# Minibinder variants against a Colletotrichum AvrLm4-7 domain protein

The target was the Avirulence Effector AvrLm4-7 domain-containing protein from Colletotrichum.

Target sequence: MKFSATAALALALSITSVLGQEVQVLKQGSPTCTGNYFKMMNLNRKWMIHAMVPDVDAIPDICGGLWDNLKKFPICTPNMDAGCENKWEGIMTWRFATLGACNEGMVHAAWWEATRNKFGPLKCTSKKRM

Starting binder sequence: SEEKLKEIKELIKQLKNYLSTEDIQEVVQAVIEGKSMSKIRRVVYEAVKGIDDEKEFDQAIKLLRQLIKVIKEFLAEQ

Co-folded model of the target and the binder:
Amino acid sequence: MKFSATAALALALSITSVLGQEVQVLKQGSPTCTGNYFKMMNLNRKWMIHAMVPDVDAIPDICGGLWDNLKKFPICTPNMDAGCENKWEGIMTWRFATLGACNEGMVHAAWWEATRNKFGPLKCTSKKRM
Amino acid sequence: SEEKLKEIKELIKQLKNYLSTEDIQEVVQAVIEGKSMSKIRRVVYEAVKGIDDEKEFDQAIKLLRQLIKVIKEFLAEQ
């Protein structure tokens, strides 16, 4: 779809005034993963994974594989707040809460088994509640 | 129309609660340049992938989808 160059320029100038600065180029990234601790003494972890999965129709099967492989680690048994879904046209979110002893290696393994890293490997980060 | 431009500016103000200025500008620029939806969705992913709160993530996606739609409508009217 092609737009009028004049209209595009006018819109860009108007938006620049709201943003107040010039845009930097964003890098394309692999999946993101956080496993942030919560509750007293870091008893629990909230896991949030985002990935770009272009084949939207594959997401339900990928989610099933993620759950099947995560459950191989009993310490990672999800509780409330669990979900795995297409957020918008291939932007997939996999989220769940576990006991604090569920570690990055276990989540990485479930991801590898379910996806073979087709969408990139996980490299999870965490923030502790201290 | 003036109404759509006002809506675009309001959406950008709301998005600043969730996204950096750079992320918002990259999305807007991709839409203005007429990039394919596949490319626009990749730019959206780059903007939101670091959000680790589900409600904030969902709201950012909602606002970005609205922004993309209104920008395309504004440009199509010209």

All structures and outcomes were computed predictions, with nothing measured in a lab.

## Trial 1: phenylalanine in place of Met37

Binder Met37, in helix 3, rested against target Trp88. The phenylalanine change was predicted to help binding greatly and entered the parent sequence. The ring met target Trp88 and Glu89, and in a shifted pose binder Arg41 gained hydrogen bonds to the target backbone. Aromatic packing against the tryptophan probably contributed.

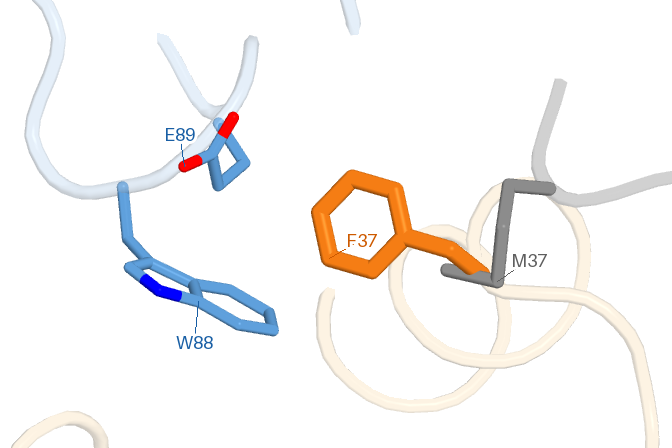
Phenylalanine (orange) in place of Met37 (gray), with target Trp88 and Glu89 (blue). In every panel, a dashed line is a polar contact in that particular model; the text goes by what most predictions agree on, which may be fewer bonds.

## Trial 2: tryptophan in place of Glu54

Binder Glu54, in helix 4, formed salt bridges with target Lys87 and Arg95, close to the like-charged Glu85. In the tryptophan mutant, predicted binding was sharply diminished. The binder shifted, setting the ring against target Lys46, Met48, Asp81, Arg95 and Phe96. This packing apparently could not replace the salt bridges.

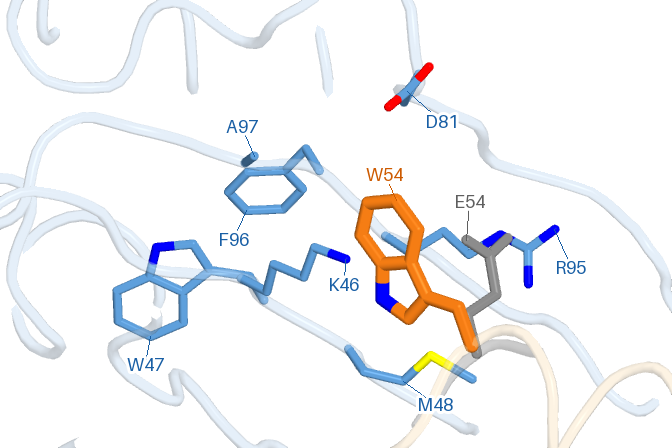
Tryptophan in place of Glu54, the old binder overlaid on the new pose, with target Met48, Arg95 and Phe96.

## Trial 3: lysine in place of Asp58

Binder Asp58, in helix 4, also paired with target Lys87. The lysine variant was expected to bind far more weakly than the parent sequence. The pose moved and the new side chain only grazed target Lys87, probably because attraction had become repulsion.

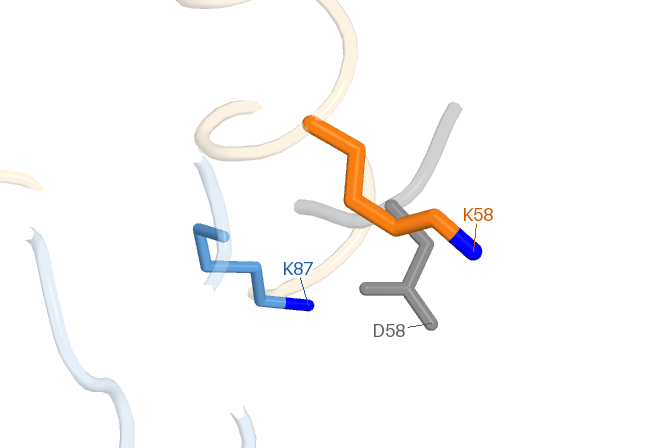
Lysine in place of Asp58, with target Lys87.

## Trial 4: methionine in place of Arg65

Binder Arg65, in helix 4, lay against target Trp88. The methionine change was predicted to hurt binding. Methionine still reached the tryptophan in an altered pose, suggesting that arginine offered more than packing, perhaps an attraction between its positive charge and the ring.

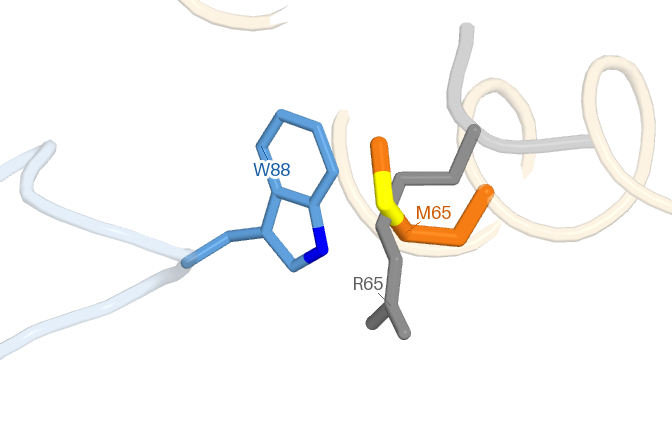
Methionine in place of Arg65, with target Trp88.

## Trial 5: serine in place of Phe57

Binder Phe57, in helix 4, sat against the target's strand residues His50, Lys87 and Ile91. With serine, computed binding was greatly diminished. No reliable bound arrangement emerged, plausibly because a small polar side chain left this patch uncovered.

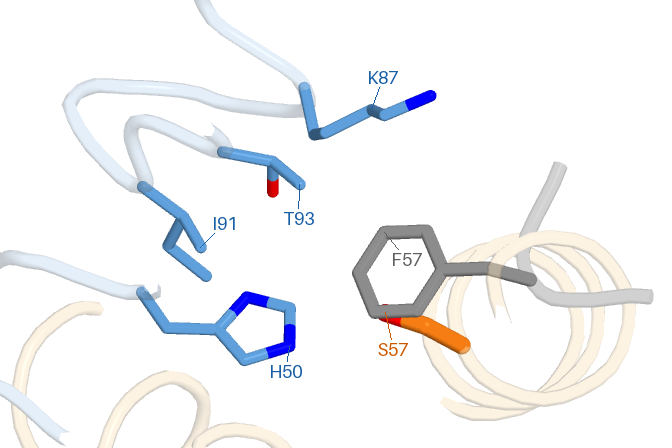
Serine in place of Phe57, with target His50, Lys87 and Ile91.

## Trial 6: tyrosine in place of Arg41

Binder Arg41, in helix 3, touched target Met52, Pro54, Trp88 and Glu89, hydrogen-bonding to the backbones of Pro54 and Glu89. The tyrosine variant was expected to bind much more weakly than the parent sequence. It could not be placed with confidence, and the rigid ring may have fitted poorly where arginine could bend.

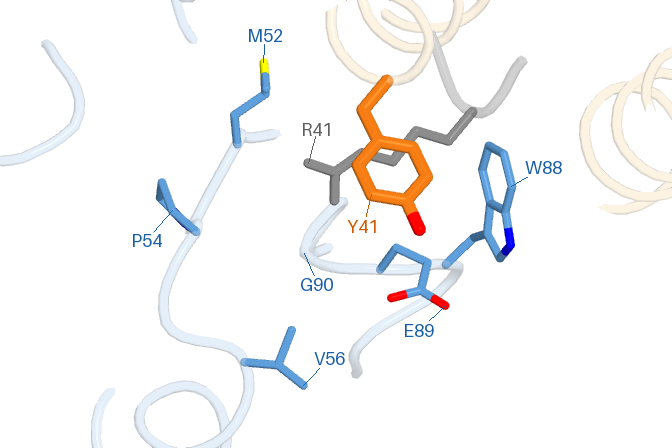
Tyrosine in place of Arg41, with target Met52, Pro54, Trp88 and Glu89.

## Trial 7: threonine in place of Asp52

Binder Asp52, in the loop before helix 4, touched target Thr34, hydrogen-bonded to Asn36 and formed a salt bridge with Lys127. The threonine change hurt predicted binding. The pose shifted and, of these partners, only Thr34 remained, so the shorter reach and missing charge were likely responsible.

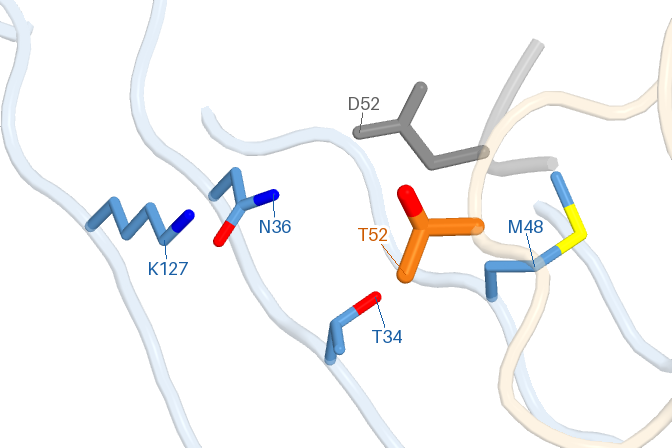
Threonine in place of Asp52, with target Thr34, Asn36 and Lys127.

## Trial 8: tyrosine in place of Ile61

Binder Ile61, in helix 4, leaned on target Trp88. In the tyrosine mutant, modelled binding fell steeply. There was no dependable pose, perhaps because the larger side chain crowded the space around the tryptophan.

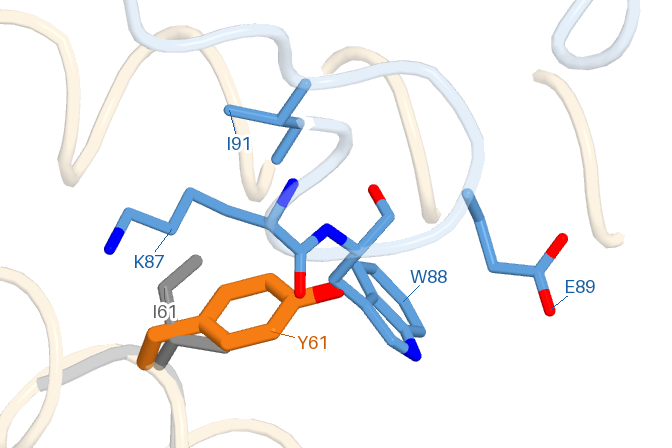
Tyrosine in place of Ile61, overlaid on the earlier pose, with target Lys87, Trp88, Glu89 and Ile91.

## Trial 9: phenylalanine in place of Arg41

Binder Arg41 spanned target Met52, Pro54, Trp88 and Glu89. The phenylalanine variant was expected to bind far more weakly than the parent sequence. In a shifted pose, the ring reached only the last two, and binder Phe37 lost target Trp88. As with tyrosine, an aromatic ring seemed to be a poor shape for this site.

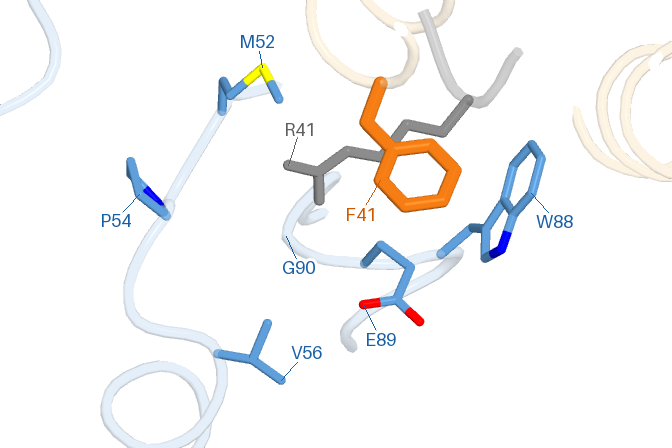
Phenylalanine in place of Arg41, with target Met52, Pro54, Trp88 and Glu89.

## Trial 10: lysine in place of Glu33

Binder Glu33, in helix 2, only brushed target Ala12. The lysine change was predicted to help binding and joined Phe37 in the parent sequence. The pose moved, but lysine found no consistent partner, so the contacts did not explain the gain.

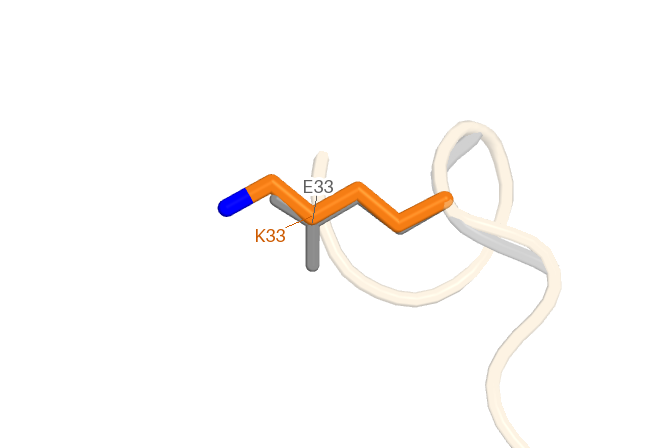
Lysine in place of Glu33, with no target residue near enough to draw.

## Trial 11: valine in place of Ile32

Binder Ile32, in helix 2, had no lasting target contact in this parent sequence. With valine, predicted binding was roughly preserved, and the mutation was not kept. Valine touched target Ala8 and Leu11, suggesting that either branched hydrophobic residue suited this spot.

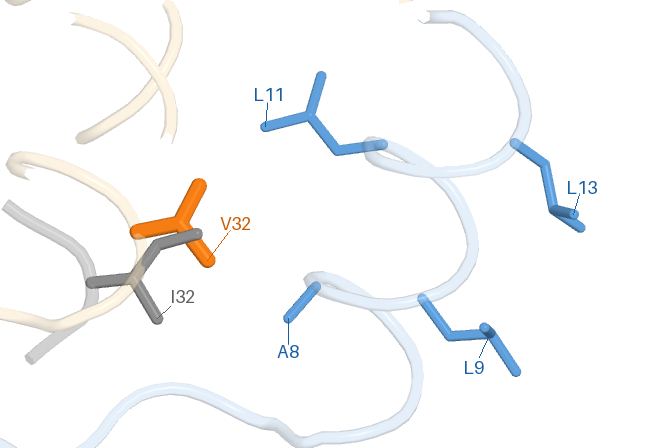
Valine in place of Ile32, with target Ala8 and Leu11.

## Trial 12: lysine in place of Tyr45

Binder Tyr45, in helix 3, nestled among target Gly29, Ser30, His50, Ala51, Met52 and Ile91, hydrogen-bonding to the backbones of Ser30 and His50. The lysine variant was expected to bind far more weakly than the parent sequence. Its placement was uncertain, and lysine probably could not reproduce the combination of broad ring and hydroxyl.

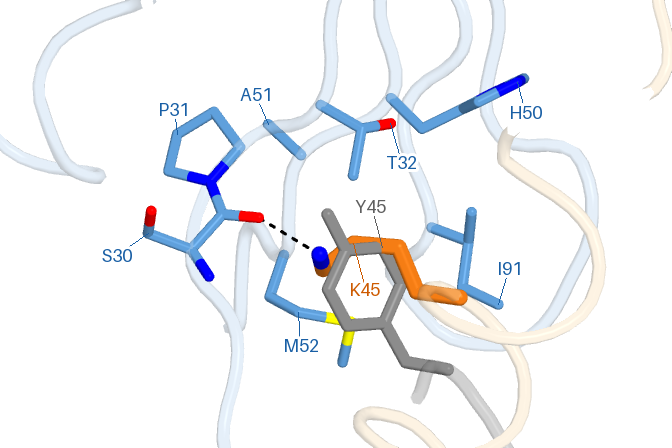
Lysine in place of Tyr45, with target Ser30, His50, Met52 and Ile91.

## Trial 13: glycine in place of Lys49

Binder Lys49, late in helix 3, lay against target Thr32 and hydrogen-bonded to it through its own backbone. The glycine change was predicted to hurt binding severely. No trustworthy pose resulted. Glycine removed the side chain and may also have loosened the helix that positioned the backbone bond.

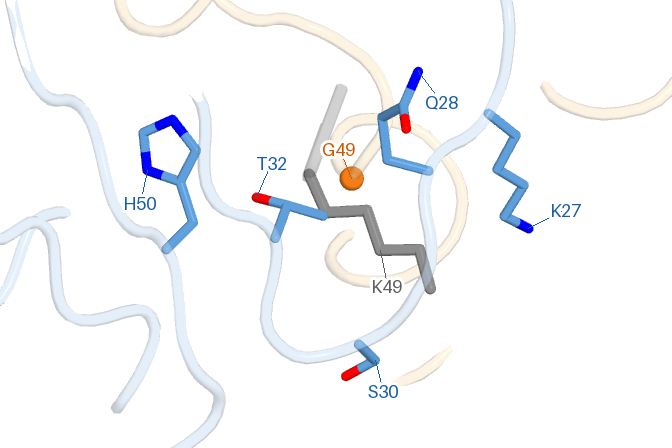
Glycine in place of Lys49, with target Gln28, Ser30 and Thr32.

## Trial 14: aspartate in place of Glu54

Binder Glu54 bridged target Lys87 and Arg95. In the aspartate mutant, computed binding was essentially preserved, and the parent sequence retained glutamate. Both salt bridges survived, suggesting that negative charge mattered more here than length.

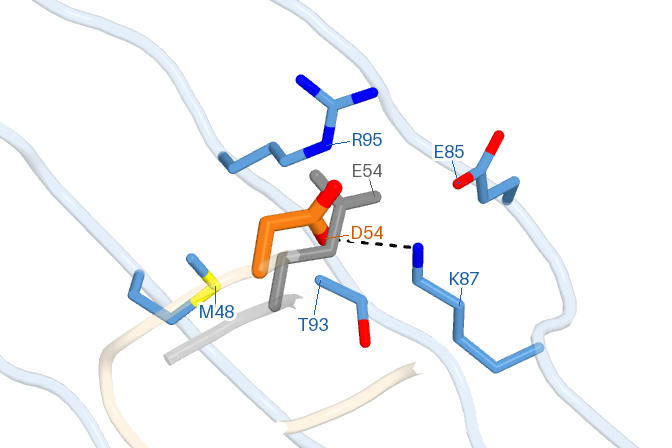
Aspartate in place of Glu54, with target Glu85, Lys87 and Arg95.

## Trial 15: aspartate in place of Thr21

Binder Thr21, in helix 2, made no persistent target contact. The aspartate variant was expected to bind more tightly than the parent sequence and replaced it. Aspartate touched target Leu19, binder Lys9 reached target Val18, and binder Lys49 gained a hydrogen bond to the backbone of target Ser30. Since a carboxylate is an unlikely partner for leucine, the benefit may have been indirect.

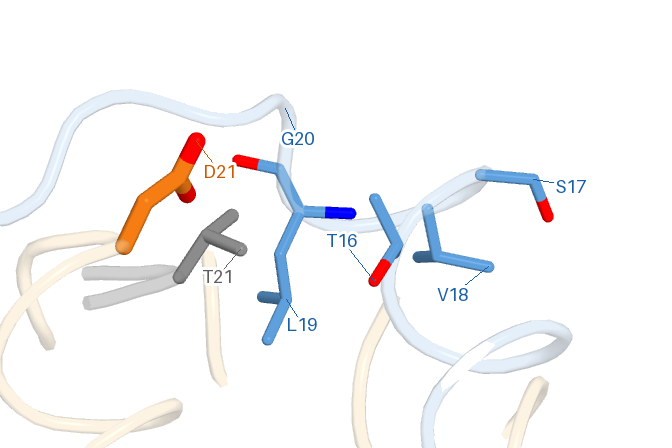
Aspartate in place of Thr21, with target Val18, Leu19 and Gly20.

## Trial 16: arginine in place of Ile68

Binder Ile68, in helix 4, skimmed target Trp88. The arginine change hurt predicted binding. Arginine found no regular partner, while binder Glu22 lost target Val23 and binder Lys49 lost its bond to target Ser30. A charge here may have disturbed the binder's own packing.

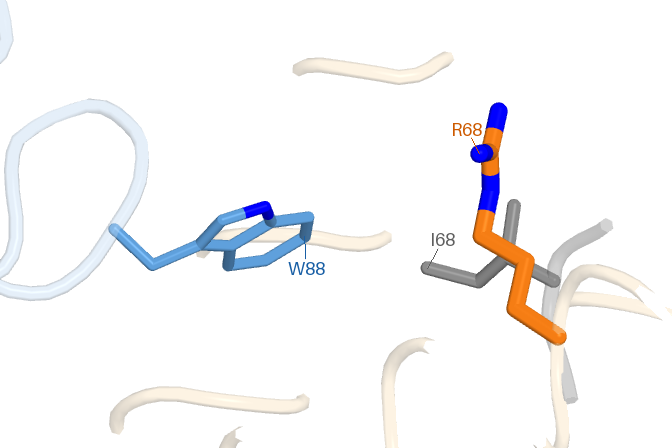
Arginine in place of Ile68, with target Trp88.

## Trial 17: glutamate in place of Gln29

Binder Gln29, in helix 2, made marginal contact with target Ala12. With glutamate, modelled binding was diminished. The new residue had no stable partner, and binder Leu75 lost target Leu11, but these small differences left the cause unclear.

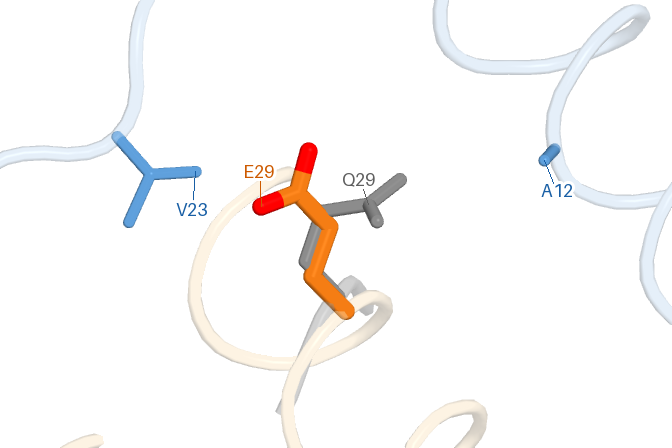
Glutamate in place of Gln29, with target Ala12 and Val23.

## Trial 18: isoleucine in place of Arg41

Binder Arg41 still touched target Met52 and Trp88 and bonded to the backbones of Pro54 and Glu89. The isoleucine variant was expected to bind about as tightly as the parent sequence, which kept arginine. Isoleucine fitted against target Met52, Trp88, Glu89 and Ile91. Compact aliphatic packing apparently made up for the hydrogen bonds, which the aromatic rings had not done in an earlier parent sequence.

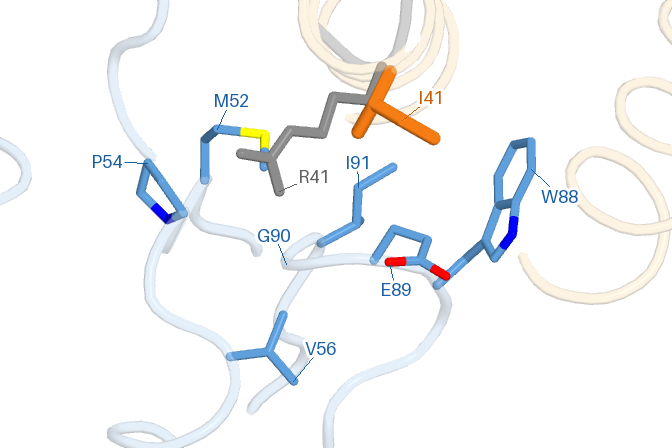
Isoleucine in place of Arg41, with target Met52, Trp88, Glu89 and Ile91.

## Trial 19: leucine in place of Ile12

Binder Ile12, in helix 1, met Ile15, Val18 and Leu19 on the target's N-terminal helix. The leucine change was predicted to hurt binding. Leucine missed target Leu19, and other contacts along that helix rearranged, suggesting that side-chain branching mattered as well as hydrophobicity.

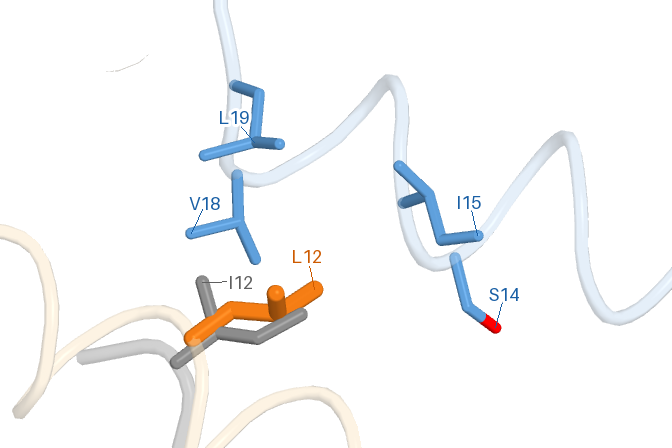
Leucine in place of Ile12, with target Ile15, Val18 and Leu19.

## Phe37, Lys33 and Asp21 together

The best design carried phenylalanine in place of Met37, lysine in place of Glu33 and aspartate in place of Thr21. It was predicted to bind far better than the starting sequence, with a confidently modelled interface.

Final binder sequence: SEEKLKEIKELIKQLKNYLSDEDIQEVVQAVIKGKSFSKIRRVVYEAVKGIDDEKEFDQAIKLLRQLIKVIKEFLAEQ

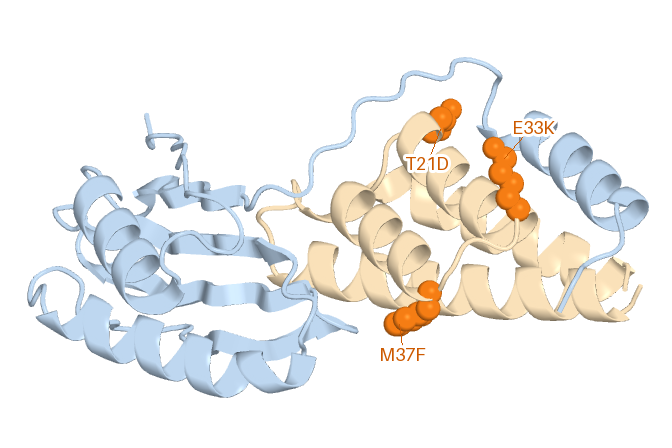
The final complex, with the target pale blue, the binder pale orange and the mutated side chains as orange spheres.

## What the target wanted from a binder

The predictions favored an interface carried by binder helices 3 and 4 and the loop between them. Around target Trp88, they preferred binder Phe37, Ile61 and Arg65, with arginine or isoleucine at position 41. The aromatic binder residues Tyr45 and Phe57 covered target His50 and Ile91, while binder Lys49 held target Thr32. Acidic side chains at binder positions 52, 54 and 58 matched the target's basic Lys127, Arg95 and Lys87, with either acid serving at 54.

Toward the target's N-terminal helix, the predictions favored isoleucine over leucine at binder position 12 and accepted isoleucine or valine at 32. They also preferred binder Asp21, Gln29 and Lys33, for less evident reasons. The binder mutations they disfavored included aromatic rings at 41 or 61, loss of the rings at 45 or 57, glycine at 49, arginine at 68, and removal or reversal of the negative charge at 52, 54 or 58.